# Reading an Interface: A Nanobody Against a Ribbon-Helix-Helix Domain

The target is a ribbon-helix-helix domain-containing protein from Azospirillum; proteins of this fold commonly bind DNA. The site lies mostly on helices, with Y63, R66, L67, D69, N70, L71, R73, Y74 and M76 close together in sequence and R32, D38 and R45 further back. M34 adds a loop contact. The surface mixes positive charge, polar groups and greasy or aromatic patches.

The binder is a nanobody, which meets its target mainly through three loops, CDR1 to CDR3. Numbering is sequential along each chain shown, not an antibody scheme. Every effect reported here rests on how a structure prediction model scores the interface; the structures are computed too, and nothing is measured.

Target sequence: MKRRSLMINGRRVTLRMEKEIWQAVDDVARRRCMTVSDLVSEADRSRGNDSLTAAVRVGVVDYYRRLVDNLDRYGMTRAVLSKPFECRKTVSTEHTTLQ

Starting binder, the first running best: QVQLQESGGGLVQAGGSLRLSCAASGGTFSIDTMAWFRQAPGKAREFAAGINILVGVTDYEDSVKGRFTISRDNAKNTMYLQMNSLKPEDTAVYYCAAAKYDNLSRRYKPEGYDYWGKGTQVTVSS

Predicted starting complex, target first:
């Protein structure tokens, strides 16, 4: 179990989760172009009565399940996944890349 | 529950440009796809552009290809529609839409989307 302290929804919280879960949290945050604090804050706002760690775990599993489903629908489960996902931030001198 | 808020509409001369924004809030963690629909006066609401948030695939109605570009900023949970070379025929109310499931057989139909914004008016004068 690994402990991390995060600022979420205006408050400091400490979460304990397995190393493998933290690796998934980091990966999902990167793929979604957001911080871990942003990701966990999103889970906190939507969790209802669930614990925050439970909401984070479920959220990460749901993300990967949906990612796989969508890659399968577009026929992208093999070749496209070998390319790195790129995060784009809009800054004053940078434009969103158009597809 | 997911809420969508459009902005950036307005009046523009033909040949001009506008950028529409759609900010998403509330349970957005579960959204697979987002799209822009438009409704010209007296016509049905029709697909203009869409993006799968998970895999980044985009799609466009033929009449806007090359002129409109859809993009996203996941950190801000905001989708954009850059509209260039605007024509009077582009005059419509533009709606932001989102779906939990990217149903490919319903992607171009309003029935394929679970959440809708209130719309923003785009008027292109000649």
């Amino acid at each position: 179990m690994k402990r991390r302290s995060l600022m979420i929804n205006g408050r400091r919280v400490t979460l304990r989760m397995e190393k493998e879960i933290w690796q998934a949290v980091d990966d999902v945050a990167r793929r979604r172009c957001m911080t871990v604090s942003d990701l966990v804050s999103e889970a906190d706002r939507s969790r209802g009565n669930d614990s925050l760690t439970a909401a984070v775990r479920v959220g990460v599993v749901d993300y990967y399940r949906r990612l796989v489903d969508n890659l399968d629908r577009y026929g992208m489960t093999r070749a496209v996944l070998s390319k790195p996902f790129e995060c784009r931030k809009t800054v004053s001198t940078e434009h969103t890349t158009l597809q | 529950q997911v809420q969508l808020q459009e902005s950036g509409g307005g009046l523009v001369q033909a040949g001009g440009s506008l950028r529409l924004s759609c900010a998403a809030s509330g349970g957005t963690f579960s959204i697979d796809t987002m799209a822009w629909f438009r409704q010209a006066p007296g016509k049905a609401r029709e697909f203009a552009a869409g993006i799968n948030i998970l895999v980044g695939v985009t799609d466009y109605e033929d009449s806007v290809k090359g002129r409109f570009t859809i993009s996203r900023d996941n950190a801000k949970n905001t989708m954009y529609l850059q509209m260039n070379s605007l024509k009077p025929e582009d005059t419509a109310v533009y709606y932001c839409a989102a779906a939990k499931y990217d149903n490919l057989s319903r992607r171009y139909k309003p029935e394929g989307y679970d959440y809708w914004g209130k719309g923003t008016q785009v008027t292109v004068s000649s």

## 1. S30→Q + R106→G

State whether S30→Q (CDR1) plus R106→G (CDR3) is favourable or unfavourable for binding.

Prediction: Neither; it looks neutral, and the running best stays as it was. Binder S30 only grazes the target's R66, and Q30 does no more. Position 106 has no steady contact before or after. The pose shifts, but with so little at stake at either position, a flat result is plausible.

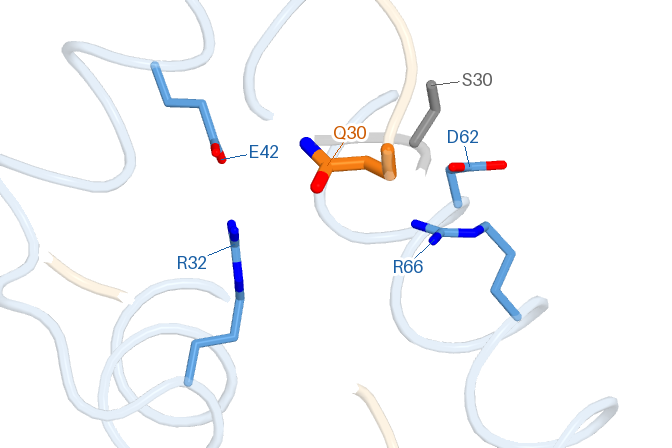
Close-up of S30→Q near target residues R32, E42, D62 and R66, with the old side chain gray, the new one orange and the target blue. In every panel, a dashed line is a polar contact in that particular model; the description keeps to bonds found in a majority of the models.

## 2. S30→I + Y101→G

Is S30→I (CDR1) plus Y101→G (CDR3) an upgrade?

Prediction: No, a downgrade; the running best is kept. Binder Y101 hydrogen-bonds to the target's R73 and rests against it, and G101 does neither. I30 grazes R32 and R66. Elsewhere, D32 loses its hydrogen bond to N70, and N74 trades one to the backbone of R32 for contact with C33. L104 also leaves Y74. Glycine has no side chain to replace tyrosine's, a likely part of the loss, though the edits are not separated.

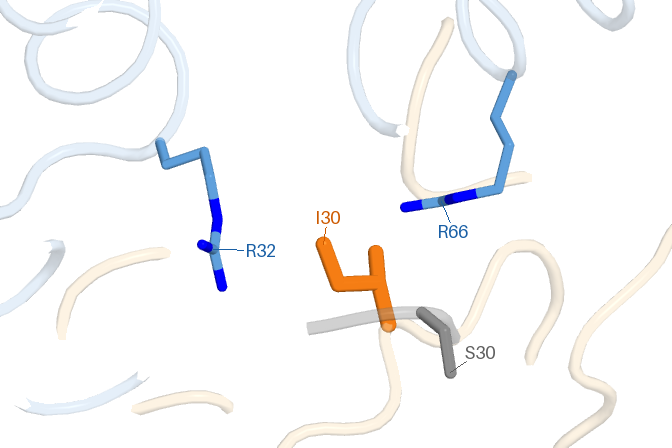
Close-up of S30→I with target residues R32 and R66.

## 3. D32→S + Y101→Q

Is the D32→S + Y101→Q variant worth pursuing for binding?

Prediction: No, it is expected to bind far worse, so it is dropped. In the running best, D32 in CDR1 forms salt bridges with the target's R66 and R73 and hydrogen-bonds to N70, while Y101 engages R73. The new complex is not modelled reliably enough to read its contacts. Serine carries no charge, so it cannot replace the salt bridges; that probably hurts, but Y101→Q may share the blame.

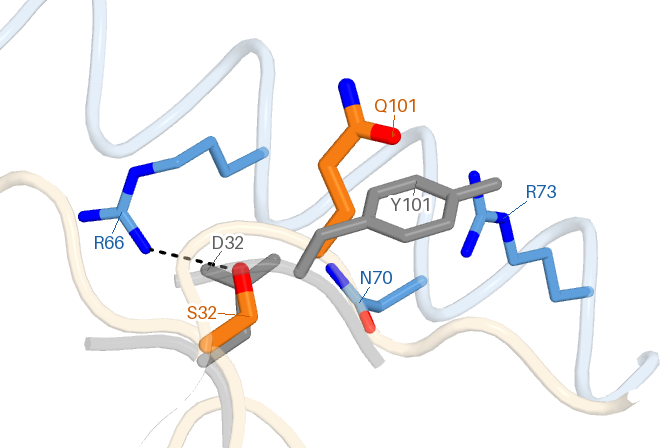
Close-up of D32→S and Y101→Q with target residues R66, N70 and R73.

## 4. R107→K

State whether R107→K (CDR3) is favourable or unfavourable for binding.

Prediction: Favourable; this variant becomes the running best. R107 hydrogen-bonds to the target's Y74, and K107 does the same. Both side chains are positively charged, so the chemistry is largely conserved. The pose shifts, and D32 now pairs with R66 but no longer with R73. The contacts do not explain the gain, but as the only edit, R107→K can be credited with it.

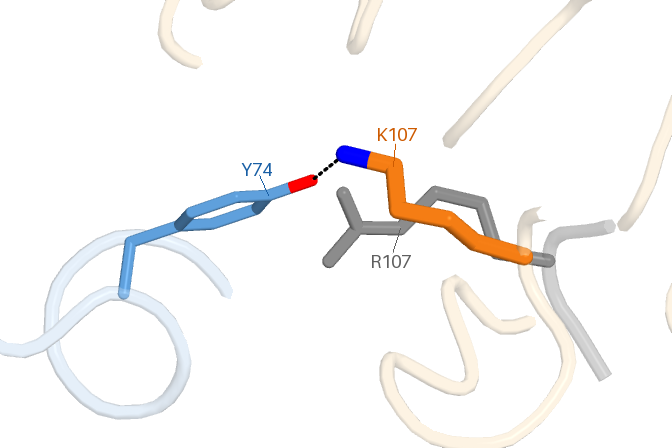
Close-up of R107→K with target residue Y74.

## 5. N52→L + V55→W

Is N52→L plus V55→W, both in CDR2, an upgrade?

Prediction: No, a large downgrade; the running best is unchanged. N52 hydrogen-bonds to the target's N70 and touches Y74, while V55 nestles among N70, L71, Y74 and M76. The model gives no trustworthy view of what replaces these contacts. Leucine's side chain cannot hydrogen-bond, and tryptophan is far bulkier than valine; either change could be responsible.

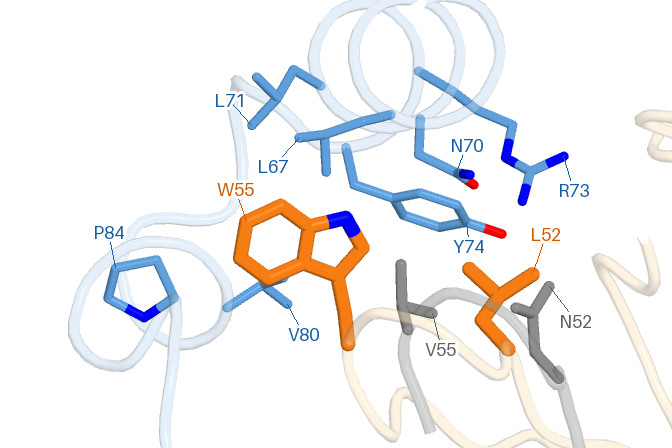
Close-up of N52→L and V55→W, with target residues including L67, N70, L71 and Y74.

## 6. N103→S + K107→R

Is the N103→S + K107→R variant worth pursuing for binding?

Prediction: No, it is expected to bind far worse, and it is not carried forward. Both positions are in CDR3. N103 has no steady target contact, while K107 hydrogen-bonds to the target's Y74. The new contacts cannot be read with confidence. K107→R alone would simply restore the starting binder, so some loss is expected; the contacts do not explain the rest.

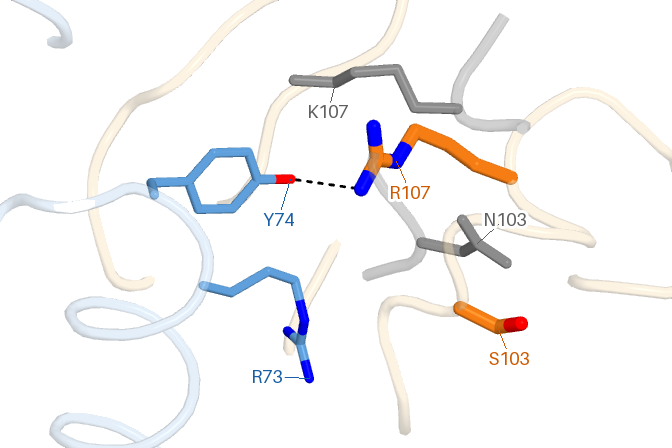
Close-up of N103→S and K107→R with target residues R73 and Y74.

## 7. D32→Y + Y101→L

State whether D32→Y (CDR1) plus Y101→L (CDR3) is favourable or unfavourable for binding.

Prediction: Strongly unfavourable; the running best stands. D32 forms a salt bridge with the target's R66 and both hydrogen-bonds to and touches N70. Y101 hydrogen-bonds to R73 and lies against it. No dependable picture of the new interface emerges. Tyrosine is uncharged, so the salt bridge to R66 cannot survive, a probable cost that Y101→L may add to.

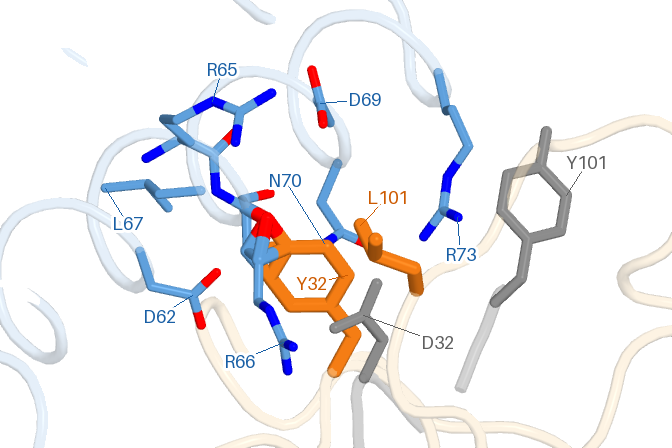
Close-up of D32→Y and Y101→L, with target residues including R66, D69, N70 and R73.

## 8. S30→Q + V55→L

Is S30→Q (CDR1) plus V55→L (CDR2) an upgrade?

Prediction: Yes, an upgrade, and the new running best. Q30 now hydrogen-bonds to the target's R66 and rests against it, where S30 only grazed it. L55 keeps V55's contacts with N70, L71 and Y74 but leaves M76. There are other losses: F29's backbone hydrogen bond to R66, D32's packing against N70 and L54's contact with L67. Glutamine's longer polar side chain plausibly suits R66, but the gain belongs to the pair.

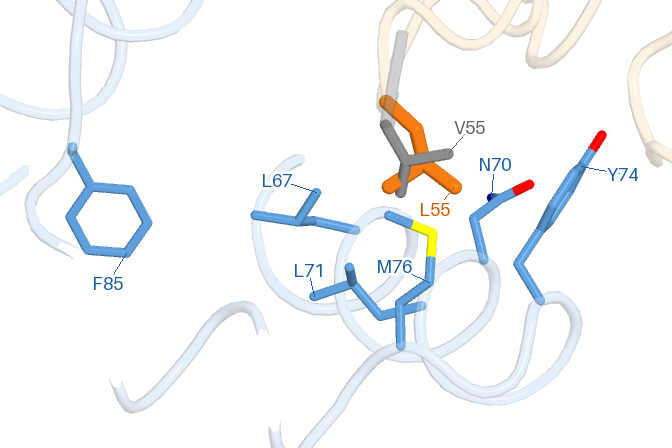
Close-up of V55→L, with target residues including N70, L71, Y74 and M76.

## 9. V57→S

Is the V57→S variant worth pursuing for binding?

Prediction: No, it is expected to bind worse; the running best is retained. V57 in CDR2 sits against the target's Y74, and S57 has no steady contact. The pose shifts: F29 regains its backbone hydrogen bond to R66, but K107 loses its hydrogen bond to Y74. Serine is smaller and more polar than valine, so it probably offers less to an aromatic neighbour.

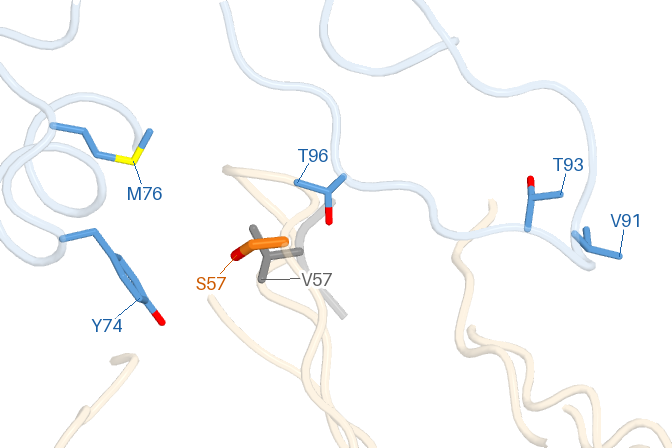
Close-up of V57→S, with target residues including Y74, M76 and V91.

## 10. G56→D + T58→S

State whether G56→D plus T58→S, both in CDR2, is favourable or unfavourable for binding.

Prediction: Neither; it looks neutral, and the running best remains. G56 and T58 each share a backbone-to-backbone hydrogen bond with the target's V91, and both bonds vanish as the pose shifts. V57 also leaves Y74, and D102 loses its backbone hydrogen bond to R73. These losses would suggest a decline, so the contacts do not explain the flat result. The V91 bonds may simply matter little.

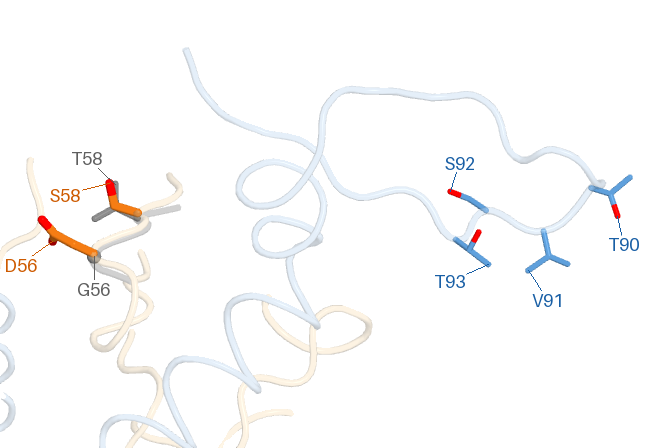
Close-up of G56→D and T58→S with target residues T90, V91, S92 and T93.

## 11. Y101→T + K107→N

Is Y101→T plus K107→N, both in CDR3, an upgrade?

Prediction: No, a large downgrade; the running best is unchanged. Y101's hydrogen bond and packing with the target's R73 shrink to a light touch from T101, and K107's hydrogen bond to Y74 disappears with N107. A75 also leaves D38, and L104 leaves R73. Asparagine is shorter than lysine and uncharged, which may explain the lost link to Y74, but the two edits cannot be ranked.

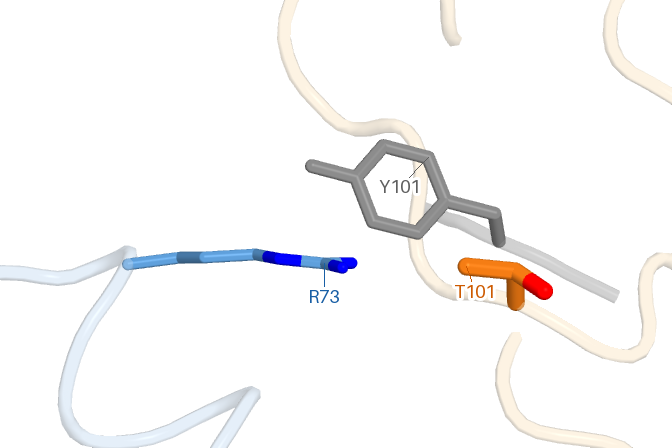
Close-up of Y101→T with target residue R73.

## 12. D32→E + L55→G

Is the D32→E + L55→G variant worth pursuing for binding?

Prediction: No, it is expected to bind far worse, so it goes no further. D32 pairs with the target's R66 and hydrogen-bonds to N70; L55 in CDR2 covers N70, L71 and Y74. The modelled complex is too uncertain to show what follows. Glutamate keeps the negative charge, whereas glycine removes the greasy side chain at 55, so the second edit is a plausible culprit, though not an isolated one.

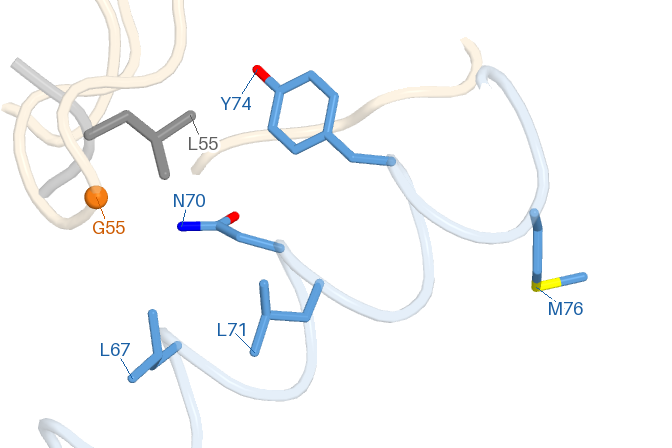
Close-up of L55→G, with target residues including N70, L71, Y74 and M76.

## 13. L55→Y + L104→T

State whether L55→Y (CDR2) plus L104→T (CDR3) is favourable or unfavourable for binding.

Prediction: Strongly unfavourable; the running best holds. L55 lies against the target's N70, L71 and Y74, and L104 against R73 and Y74. The replacement contacts are not reliably modelled. Tyrosine is bulkier than leucine, and threonine is smaller and more polar, so both swaps may disturb the greasy contacts around Y74.

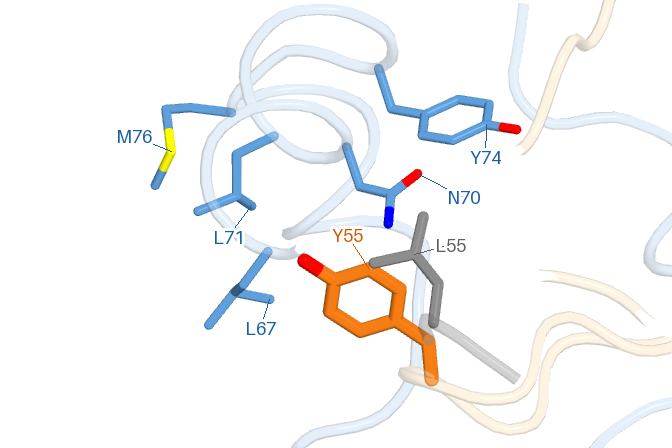
Close-up of L55→Y, with target residues including N70, L71, Y74 and M76.

## 14. T28→Q + T58→V

Is T28→Q (CDR1) plus T58→V (CDR2) an upgrade?

Prediction: No, more of a sidegrade; the running best stays. T28's contact with the target's S46 weakens to a graze. V58 keeps the backbone bond to V91, adds another to T93 and touches T90 and S92. The binder's N74 also reaches M34. More contacts bring no predicted gain, perhaps because this stretch of the target contributes little.

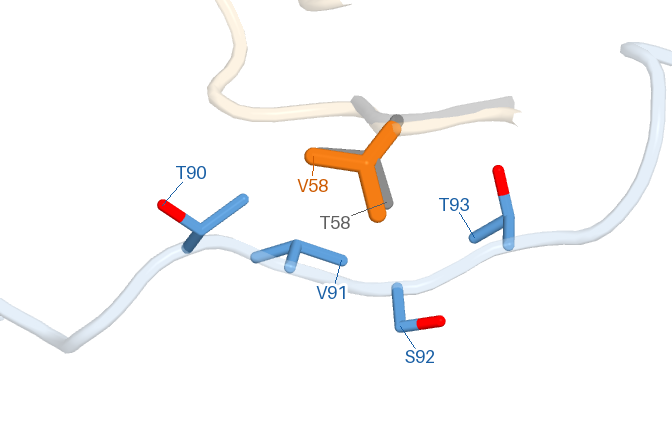
Close-up of T58→V with target residues T90, V91, S92 and T93.

## 15. T33→Y + I53→L

Is the T33→Y + I53→L variant worth pursuing for binding?

Prediction: Yes, it is expected to bind better, and it becomes the running best. T33 in CDR1 has no steady contact, while Y33 grazes the target's Y74. Position 53 in CDR2 makes no steady contact either way. With the shifted pose, L54 regains L67, but Y101 loses both its hydrogen bond to R73 and its packing there. The contacts do not clearly explain the gain, and the edits are not separated.

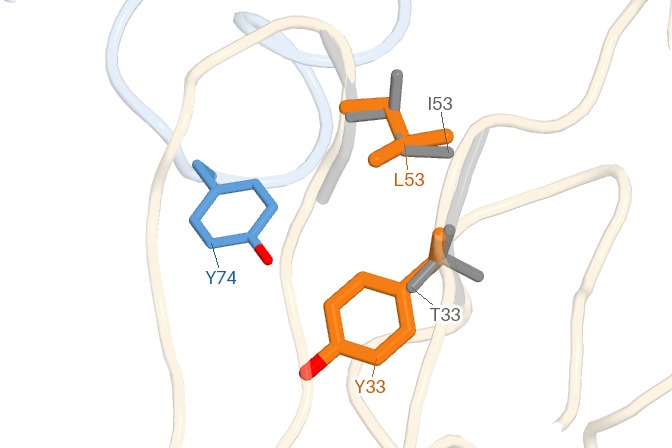
Close-up of T33→Y and I53→L with target residue Y74.

## 16. Q30→R + L54→V

State whether Q30→R (CDR1) plus L54→V (CDR2) is favourable or unfavourable for binding.

Prediction: Neither; it looks neutral, and the running best is kept. R30 still lies against the target's R66, now with like charges close together, but gains a salt bridge with D69. V54 keeps R66, L67 and N70 and loses Y63. Y101 touches R73 again, while L104 leaves Y74. Attraction to D69 may offset repulsion from R66.

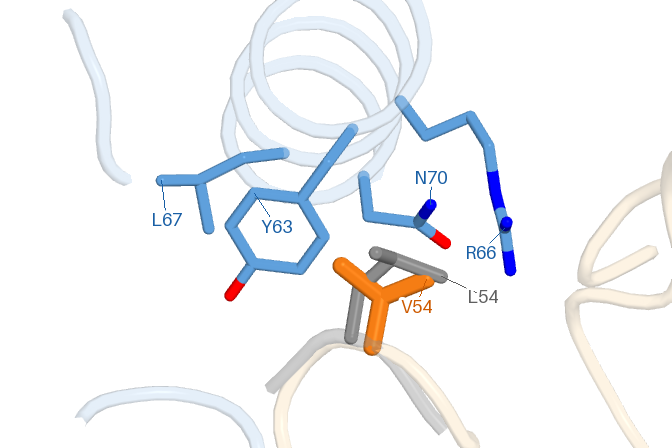
Close-up of L54→V with target residues Y63, R66, L67 and N70.

## 17. L54→I + L55→V

Is L54→I plus L55→V, both in CDR2, an upgrade?

Prediction: No, a downgrade; the running best is unchanged. I54 loses the target's Y63 but keeps R66, L67 and N70. V55 touches the same N70, L71 and Y74 as L55. Losing Y63 came at no net cost in the previous variant, so it is a weak explanation here. The side chains stay greasy but change shape, which may fit less well in the shifted pose.

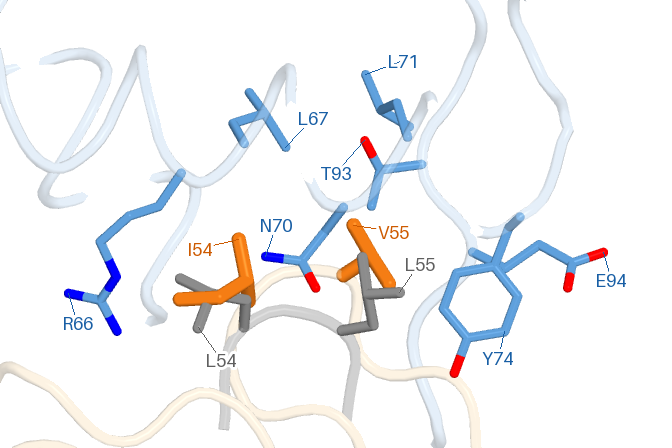
Close-up of L54→I and L55→V, with target residues including R66, L67, N70, L71 and Y74.

## 18. I31→E + Y101→D

Is the I31→E + Y101→D variant worth pursuing for binding?

Prediction: No, it is expected to bind far worse, and the running best is kept. I31 in CDR1 makes a backbone hydrogen bond to the target's R66, and Y101 grazes R73; neither replacement has a steady contact. K107 also loses its hydrogen bond to Y74, and D32 moves away from D69. Since I31's bond comes from its backbone, its loss probably reflects the shifted pose rather than the missing side chain itself.

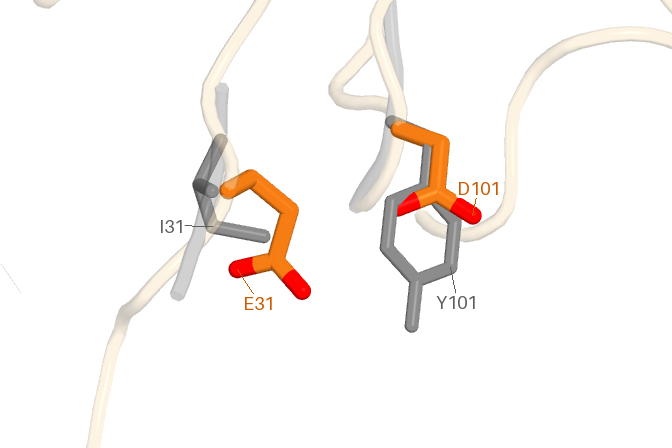
Close-up of I31→E and Y101→D, with the old binder laid onto the new pose and no target residue close enough to be drawn.

## The final design

The overall best is the variant from question 15, carrying S30→Q, T33→Y, I53→L, V55→L and R107→K. It is predicted to be far better than the start, with moderate confidence in its modelled interface.

Final binder: QVQLQESGGGLVQAGGSLRLSCAASGGTFQIDYMAWFRQAPGKAREFAAGINLLLGVTDYEDSVKGRFTISRDNAKNTMYLQMNSLKPEDTAVYYCAAAKYDNLSRKYKPEGYDYWGKGTQVTVSS

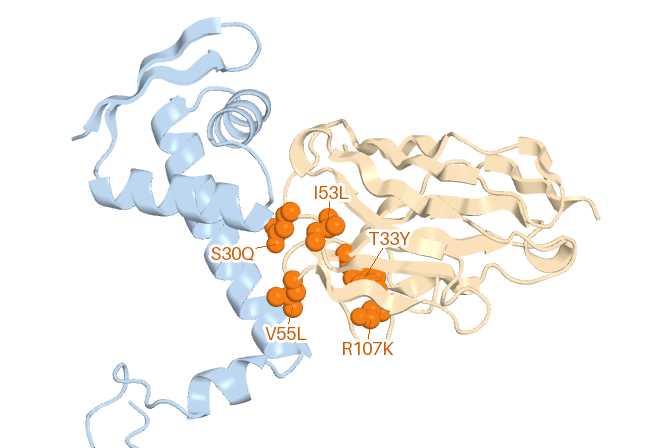
The whole final complex, with the target pale blue, the binder pale orange and the side chains that differ from the start shown as orange spheres.

## What this target wants from a binder

The predictions favor an acidic side chain at binder position 32, facing the target's R66 and N70. Serine, tyrosine and even glutamate there all accompany large losses, so aspartate is the safest choice, though every test included a second edit. Nearby, a polar glutamine at 30 suits R66; arginine looks tolerable, and isoleucine appears in a weaker pair.

In CDR2, position 55 favors a medium-sized greasy side chain against N70, L71 and Y74. Leucine is in the improved pair, valine is workable but appears in a weaker one, and glycine, tyrosine and tryptophan all accompany large losses. Keep leucine at 54 and asparagine at 52, although the evidence is thinner. Valine at 57 beats serine in a direct test, yet its contact with Y74 also vanishes in a neutral variant, so that contact alone is not decisive.

In CDR3, lysine at 107 is the clearest single gain, and asparagine there is best avoided. Leucine at 104 looks worth keeping, on one paired test. Position 101 is less certain: every replacement of tyrosine sits in a losing pair, yet the final design barely uses its contact with R73. Positions 56 and 58, near V91, tolerate change but offer no predicted gain.